A phenylalanine flanked by two aspartates sits in the loop at the very start of the target, a DUF3820 family protein from Bacteroidota. Beyond that loop, the site is mostly helical, mixing leucines with charged side chains. The binder is an antibody Fv, numbered sequentially along each chain. Every structure and binding effect described here is computed, not measured.

Target: MDFDPREQLLKLAHAKMPFGKYEGRFLVDLPEYYVIWLKNNRLPQGLLGRQILEVYELKLNGMESILRELRSRYRKP

Starting binder: VH: EVQLVESGGGLVKPGGSLKLSCAASGFSVGNRWMSWVRQSPEKRLEWVAEVDPGGGNKYYPDTLTGRFTISRDNAKNTLYLEMTSLRSEDTAMYYCASQLLILYYWGQGTLVTVSA VL: DIVMTQSPSSLAVSVGEKVTMSCRSSQSLLSSNGKFNYLAWFQQKPGQSPKMLIYWADLRLSGVPDRFTGSGSGTDFTLTISSVQAEDLAVYYCKQSKSGNTFGGGTKLEIK

The two are predicted to dock like this:
């Protein structure tokens, strides 16, 4: 039950797509059209689905570089 | 488009009560920490309530515990702040905030004035 | 509760000048593993809601000009604007998020 947003940011920065066309790619590096398609058609349940929605909203707000900066500055948790 | 719209503010006498609402649109509040933040006429900012996505964990500053209650109705996509035993120092603009990781989306606020 | 103290309460400078403002917490804002400071800086321009500039003491959000620099650790933090611009007219707040959420009293920056 540990949904502290402060702790989730670094986790998201290192999260990777576990399946599909872009398997192994960091979620932030998924193409926008693919993130939109997952959101609208095949949104995974659980943590992955939440992370995809977070990536979508960061991309929409022009803030996805936050994840790339954290990934380069900090090791995977 | 993501929007947060506060309502329920107004003029109330000391000792009175008010219930604020915050309607969210363009996103679901169900996975978000939600908060109320107020700004006094002197421009001091204070985080007055915070609630986790499930509604089970609520946090208040020590000075406000017992007088303010945050609650959420995820089915209506709405956040609430119930304020009781209001005092003149509670006069402020009350903002609703939704948390995306460390980022906050703020509404435009609803004014609460506590005056005799 | 963690108390946040900002200084100065206000200052006025000319465009191009360097500005430094302080934020002190009553308790250490370091995470338990010692790697993060739970300190953020917000800018509030007249008539607007506050906007985050810097998180975790020194990480600049996307779109924030590089003239804004956060520094410090533990209990003592600084926001520096290396060359003030006219659009930097605002009140600047620090906020801790280690235990609850507490804002400092703010520093009002005026442009001469």
């Amino acid at each position: 039950m540990d949904f502290d947003p402060r702790e989730q940011l670094l986790k998201l920065a290192h999260a990777k797509m576990p399946f599909g066309k872009y398997e192994g790619r960091f979620l932030v590096d998924l193409p926008e059209y693919y993130v939109i398609w997952l959101k609208n058609n095949r949104l995974p349940q659980g943590l992955l689905g939440r992370q995809i929605l977070e990536v979508y909203e960061l991309k929409l707000n022009g803030m996805e570089s936050i994840l790339r900066e954290l990934r380069s500055r900090y090791r995977k948790p | 488009e993501v929007q947060l719209v506060e309502s329920g503010g107004g003029l109330v006498k000391p000792g009175g009560s008010l219930k604020l609402s915050c309607a969210a649109s363009g996103f679901s509040v169900g996975n978000r920490w939600m908060s109320w933040v107020r700004q006094s006429p002197e421009k001091r900012l204070e985080w007055v309530a915070e609630v986790d996505p499930g509604g089970g964990n609520k946090y208040y500053p020590d000075t406000l515990t017992g007088r303010f209650t945050i609650s959420r109705d995820n089915a209506k996509n709405t956040l609430y702040l119930e304020m009781t035993s209001l005092r003149s120092e509670d006069t402020a603009m009350y903002y609703c905030a939704s948390q995306l990781l460390i980022l906050y989306y703020w509404g435009q606020g609803t004014l609460v004035t506590v005056s005799a | 509760d963690i108390v946040m103290t900002q200084s100065p309460s206000s200052l006025a400078v000319s465009v191009g000048e360097k500005v430094t403002m302080s934020c002190r917490s009553s308790q250490s804002l370091l995470s338990s593993n010692g790697k993060f400071n739970y300190l953020a800086w917000f800018q509030q321009k007249p008539g607007q809601s506050p906007k985050m500039l810097i998180y975790w003491a020194d990480l600049r959000l996307s779109g924030v000009p590089d003239r804004f620099t956060g520094s410090g650790s533990g209990t003592d933090f600084t926001l520096t604007i290396s060359s003030v611009q006219a659009e930097d007219l605002a009140v600047y707040y620090c906020k801790q998020s280690k235990s609850g959420n507490t804002f400092g009293g703010g520093t009002k920056l005026e442009i001469k």

Each trial is compared with the reference, the best design so far. The first reference is the starting binder, which the model cannot place on the target with confidence.

The first trial combines heavy-chain Leu100→Phe + Tyr105→Leu in CDR-H3 with light-chain Tyr38→Gln in CDR-L1. None of the original residues has known contacts. The combination is expected to leave affinity about intact. The pose remains uncertain, and the substitutions, whose effects could be offsetting one another, are not kept.

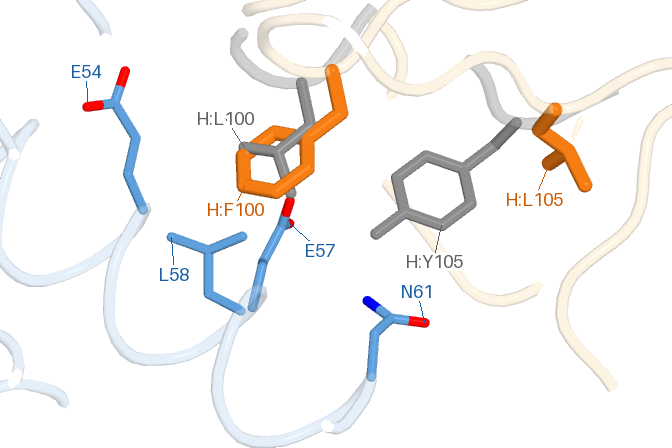
Heavy-chain Leu100→Phe + Tyr105→Leu with target Glu54, Glu57, Leu58 and Asn61, showing old side chains in gray, new ones in orange and target residues in blue. Throughout, dashed lines are the polar contacts of just the one model drawn; a bond that most other predictions lack is treated as absent in the text.

Next comes light-chain Leu59→Pro in CDR-L2, where the leucine has no established partner. The predictions have this binder holding the target less tightly. No reliable pose emerges to explain why, although proline restricts the backbone and may distort this short loop.

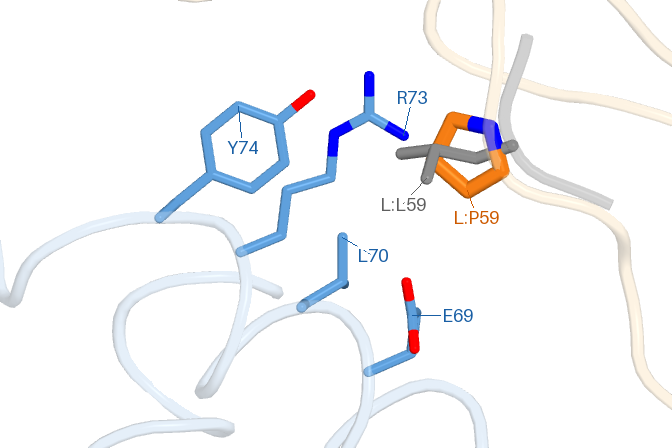
Light-chain Leu59→Pro with target Glu69, Leu70, Arg73 and Tyr74.

Heavy-chain Phe27→His + Leu101→Tyr + Ile102→Val changes one residue in CDR-H1 and two in CDR-H3, all with unknown contacts. Once these are introduced, the Fv becomes a weaker binder in the model. Its placement stays unresolved, and no single substitution can be blamed.

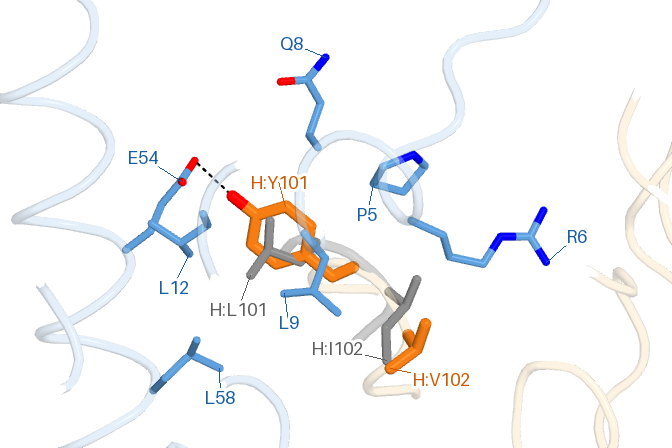
Heavy-chain Leu101→Tyr + Ile102→Val with target Pro5, Arg6, Gln8, Leu9, Leu12, Glu54 and Leu58.

The following trial makes heavy-chain Leu101→Val alone, again with no contacts to go on. It yields a binder predicted to grip less firmly than the reference, still without a dependable pose. Valine is hydrophobic too, so its shorter reach or its branching near the backbone may be the drawback.

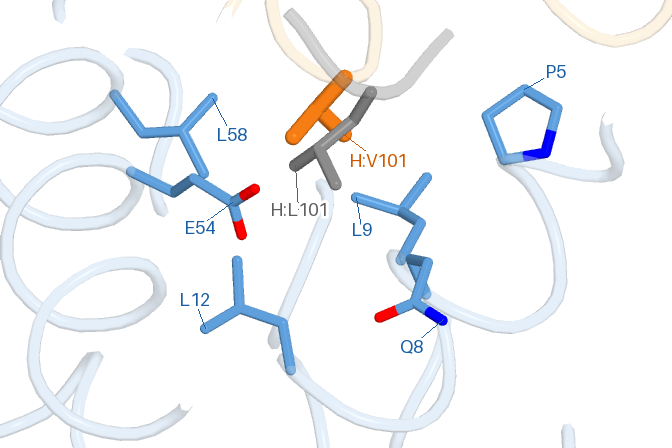
Heavy-chain Leu101→Val with target Pro5, Gln8, Leu9, Leu12, Glu54 and Leu58.

Heavy-chain Gln99→Glu + Leu100→Tyr + Leu101→Tyr rewrites consecutive CDR-H3 residues whose partners are undetermined. This is expected to lower affinity. The loop gains a negative charge and two bulky, hydroxyl-bearing rings, but the complex is too uncertain to show which change matters.

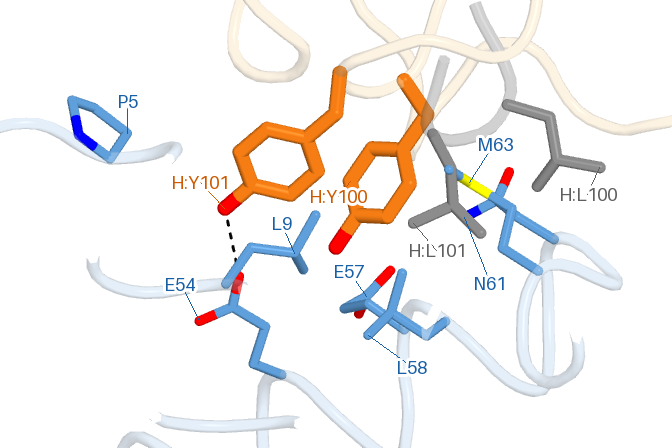
Heavy-chain Leu100→Tyr + Leu101→Tyr, with the old binder laid onto the new pose, and target Pro5, Leu9, Glu54, Glu57, Leu58, Asn61 and Met63.

Heavy-chain Arg32→Ile + Tyr104→Asn comes with light-chain Leu61→Met, spanning CDR-H1, CDR-H3 and CDR-L2 at positions with no assignable contacts. Binding is computed to be less tight. A positive charge and an aromatic ring disappear together, and no trustworthy pose separates their effects.

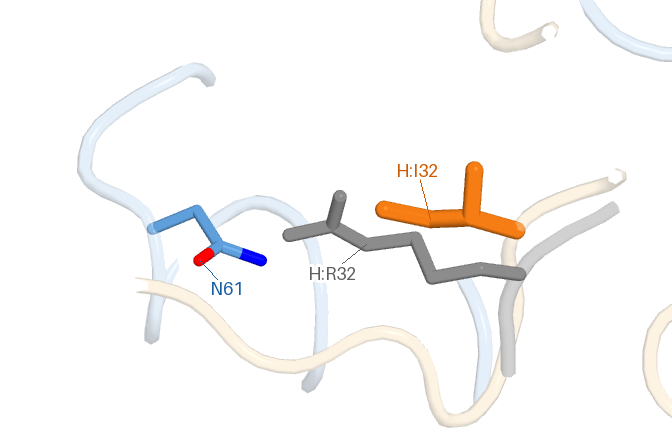
Heavy-chain Arg32→Ile, with the old binder laid onto the new pose, and target Asn61.

Heavy-chain Ile102→Glu replaces a CDR-H3 residue whose contacts are likewise unknown. With it, the Fv becomes a weaker binder by prediction. The pose is still unsettled, but a charge in this hydrophobic stretch would plausibly be costly to bury. The starting binder remains the reference.

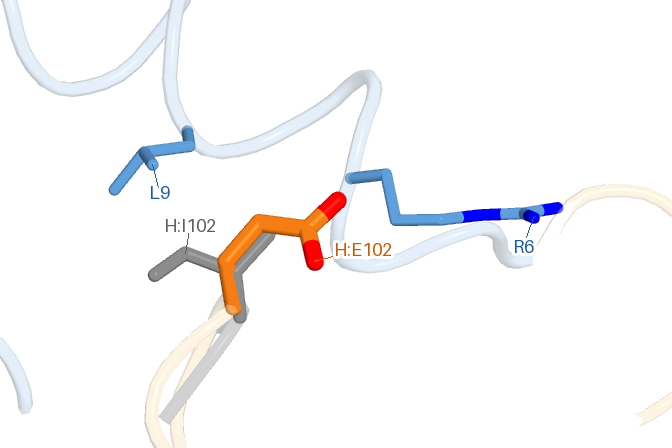
Heavy-chain Ile102→Glu with target Arg6 and Leu9.

Heavy-chain Leu100→Phe is now tried alone, on a leucine with no defined partner. It yields a binder predicted to grip far more firmly, and this becomes the reference. A confident pose appears, with Phe100 lying against target Glu54, Glu57 and Leu58. The broad ring probably covers the leucine and the nonpolar stems of the glutamates better than the old side chain could.

The pose also sheds light on the first trial. Heavy-chain Tyr105 hydrogen-bonds to target Glu57 and Asn61, and light-chain Tyr38 rests against target Arg6. Replacing one or both tyrosines apparently cancelled the benefit of the phenylalanine.

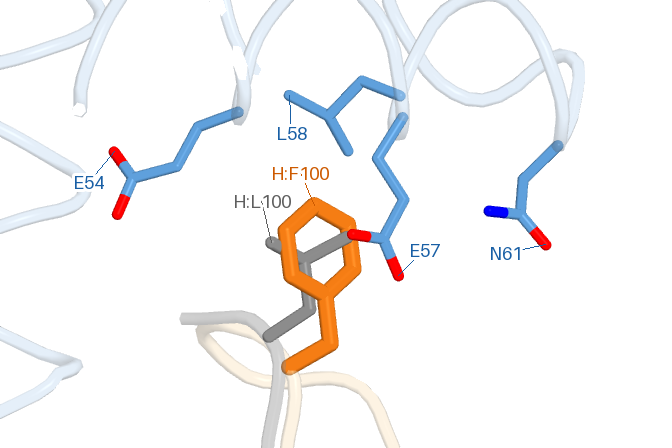
Heavy-chain Leu100→Phe with target Glu54, Glu57, Leu58 and Asn61.

Heavy-chain Gln99→Leu alters the neighboring residue, which only grazes target Pro5. The substitution is expected to lower affinity and is not kept. Leucine grazes Pro5 just as lightly, so the contacts do not explain the loss. The glutamine's polar amide may help support the loop.

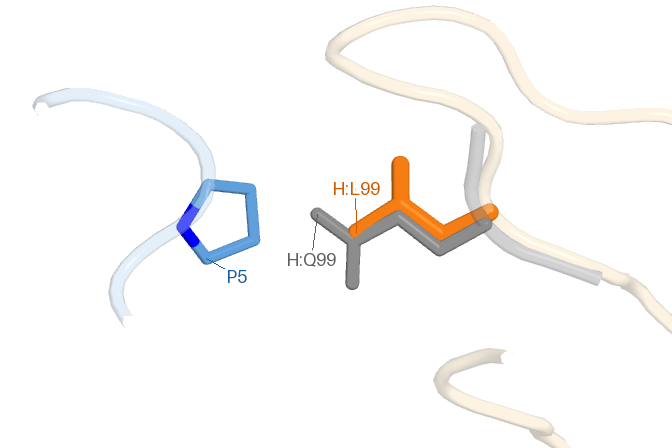
Heavy-chain Gln99→Leu with target Pro5.

The next trial joins heavy-chain Arg32→His + Tyr105→Asn to light-chain Ser62→Met in CDR-L2. Arg32 forms a salt bridge with target Glu57, while Tyr105 packs against and hydrogen-bonds to Glu57 and Asn61. Ser62 touches target Met63 and hydrogen-bonds to Ser65. In the model, these changes leave the binder holding far less tightly.

His32 hardly reaches Glu57, Asn105 makes no lasting contact, and Met62 keeps the Met63 packing without the hydrogen bond. Elsewhere, light-chain Ser97 gains a hydrogen bond to target Arg6, but light-chain Trp56 and Leu61 lose their packing on target Leu9 and Ile66, respectively. Dismantling the polar network around Glu57 is a likely cause, though no substitution is isolated.

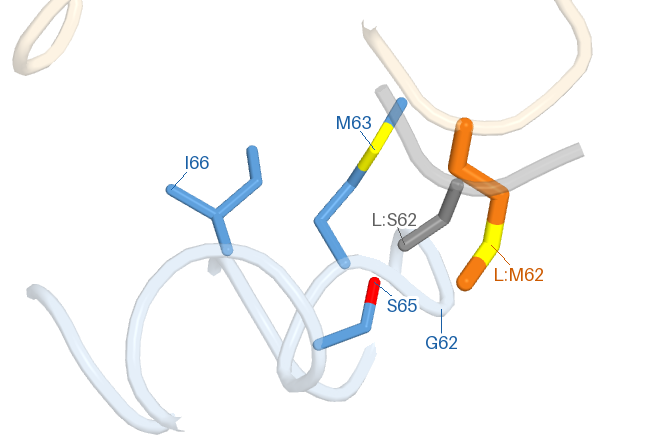
Light-chain Ser62→Met with target Gly62, Met63, Ser65 and Ile66.

Heavy-chain Leu101→Pro is then combined with light-chain Leu59→Asn + Ser97→Ala. Leu101 nestles against target Leu9, Glu54 and Leu58, Leu59 lies along target Glu69 and Arg73, and Ser97 in CDR-L3 makes a backbone hydrogen bond with target Arg6. Once these are introduced, the Fv becomes a much weaker binder in the predictions, and its pose is no longer reliable. Losing both leucines probably strips away nonpolar packing, consistent with the earlier single substitutions at those positions.

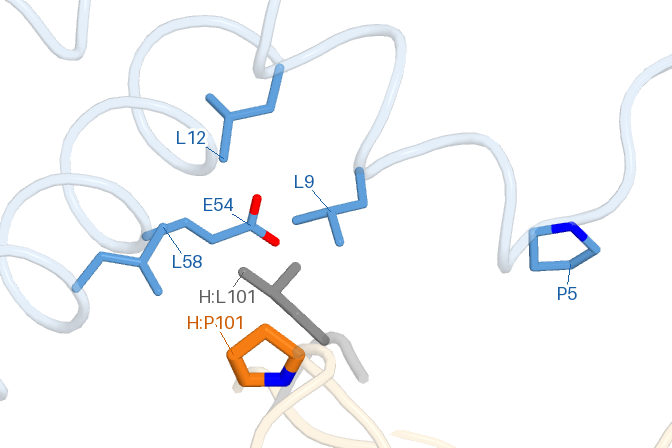
Heavy-chain Leu101→Pro with target Pro5, Leu9, Leu12, Glu54 and Leu58.

Heavy-chain Arg32→Lys + Phe100→Arg is paired with light-chain Ser62→Met. The original residues supply, in turn, the salt bridge to target Glu57, the ring against Glu54, Glu57 and Leu58, and the contacts with Met63 and Ser65. The result is predicted to grip far less firmly than the reference, and cannot be placed with confidence. Arginine might seem suited to the two glutamates, but it may be a poor cover for Leu58. Either companion substitution could also contribute.

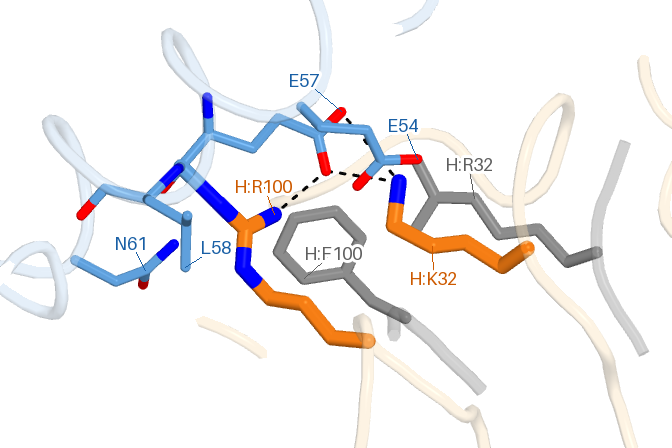
Heavy-chain Arg32→Lys + Phe100→Arg with target Glu54, Glu57, Leu58 and Asn61.

Heavy-chain Trp33→Pro in CDR-H1 comes with light-chain Asn33→Asp + Lys98→Arg in CDR-L1 and CDR-L3. Neither Trp33 nor Asn33 contacts the target consistently, and Lys98 only brushes target Arg6. The set is expected to raise affinity greatly, and all three substitutions pass into the new reference.

Pro33 packs against target Phe3 and Asp33 forms a salt bridge with target Arg6, while Arg98 has no persistent contact. The target's opening loop gains further heavy-chain partners: Glu50 against Phe3, Tyr59 against Met1, and Gln99 hydrogen-bonded to the Phe3 backbone. Light-chain Tyr38 gives up its packing on Arg6, and light-chain Ser97 its hydrogen bond there. Removing the bulky tryptophan may make room for Phe3 while the aspartate secures Arg6, but the credit cannot be divided.

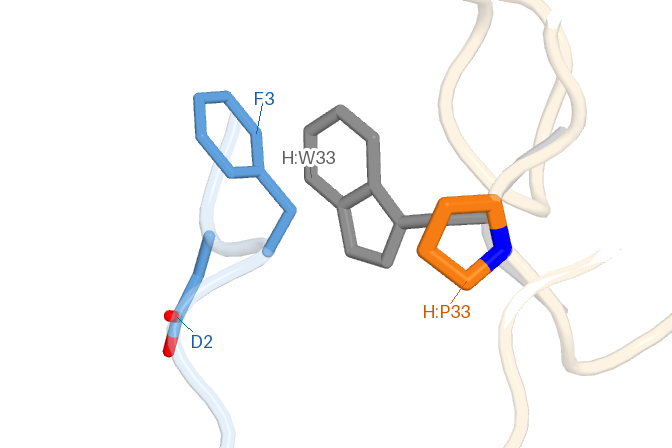
Heavy-chain Trp33→Pro with target Asp2 and Phe3.

Heavy-chain Phe100→Ser changes only the residue lying against target Glu54, Glu57 and Leu58. Computed binding is far less tight, so the phenylalanine stays. Serine scarcely touches the glutamates and misses Leu58. Heavy-chain Pro53, Leu101 and Ile102 pick up packing on target Phe3, Pro5 and Ile66, respectively, but the recently gained contacts of Glu50, Tyr59 and Gln99 vanish. The ring thus seems to set the seating of the wider interface as well as covering its own patch.

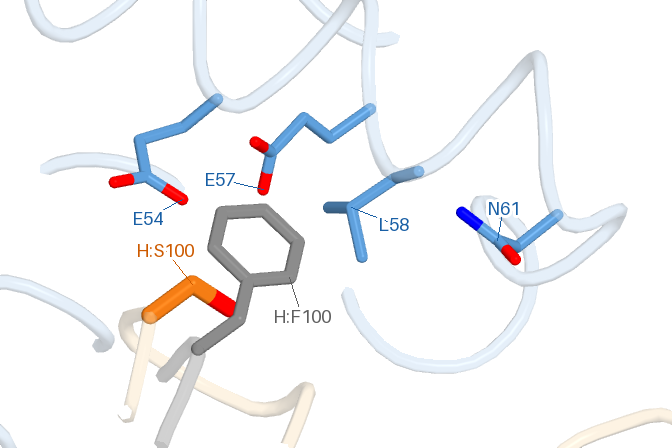
Heavy-chain Phe100→Ser with target Glu54, Glu57, Leu58 and Asn61.

Heavy-chain Asp52→Lys reverses a charge in CDR-H2, where the aspartate makes only glancing contact with target Met1. With it, the Fv is predicted to be neither a tighter nor a weaker binder, and the reference stands. Lys52 hydrogen-bonds to the Met1 backbone and packs against target Asp2, and heavy-chain Gln99 gains packing on Phe3. Meanwhile heavy-chain Glu50 and Tyr59 lose their packing on Phe3 and Met1, so the new contacts appear merely to replace old ones.

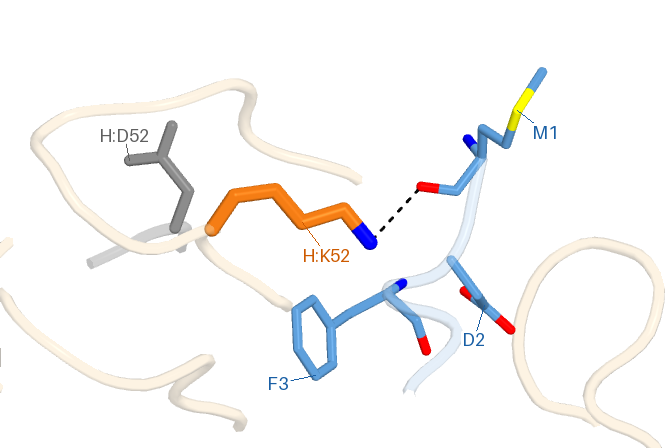
Heavy-chain Asp52→Lys with target Met1, Asp2 and Phe3.

The best design overall carries heavy-chain Trp33→Pro + Leu100→Phe and light-chain Asn33→Asp + Lys98→Arg. It has a confident modelled interface and is predicted to bind far more tightly than the starting binder.

Final binder: VH: EVQLVESGGGLVKPGGSLKLSCAASGFSVGNRPMSWVRQSPEKRLEWVAEVDPGGGNKYYPDTLTGRFTISRDNAKNTLYLEMTSLRSEDTAMYYCASQFLILYYWGQGTLVTVSA VL: DIVMTQSPSSLAVSVGEKVTMSCRSSQSLLSSDGKFNYLAWFQQKPGQSPKMLIYWADLRLSGVPDRFTGSGSGTDFTLTISSVQAEDLAVYYCKQSRSGNTFGGGTKLEIK

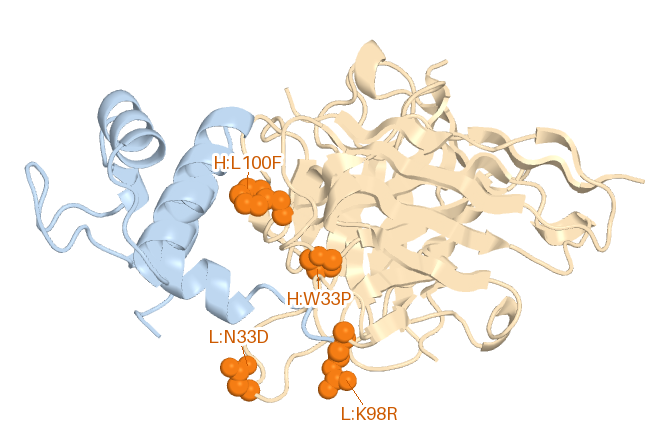
The whole final complex, with the target in pale blue, the binder in pale orange and side chains that differ from the start as orange spheres.

For this target, the predictions most clearly favor phenylalanine at heavy-chain position 100, against target Glu54, Glu57 and Leu58. Beside it they favor hydrophobic heavy-chain Leu101 and Ile102 around target Leu9, and the retention of Gln99. Heavy-chain Arg32 and Tyr105 offer charge and hydrogen bonds around target Glu57, although they are only ever tested in combinations.

Toward the target's N-terminus, the favored arrangement pairs a compact heavy-chain Pro33 against Phe3 with an acidic light-chain Asp33 against Arg6, again on shared evidence. Light-chain Tyr38 hydrogen-bonds to target Asp4 and Arg6. Light-chain Trp56, Leu59 and Leu61 provide nonpolar cover along the target stretch from Met63 to Tyr74, supported by a salt bridge from light-chain Asp58 to target Arg73.

The predictions argue against a small polar residue at heavy-chain position 100, shortening Leu101, placing an acid at position 102, or putting proline at light-chain position 59. Nor do they reward new contacts that come at the expense of existing ones.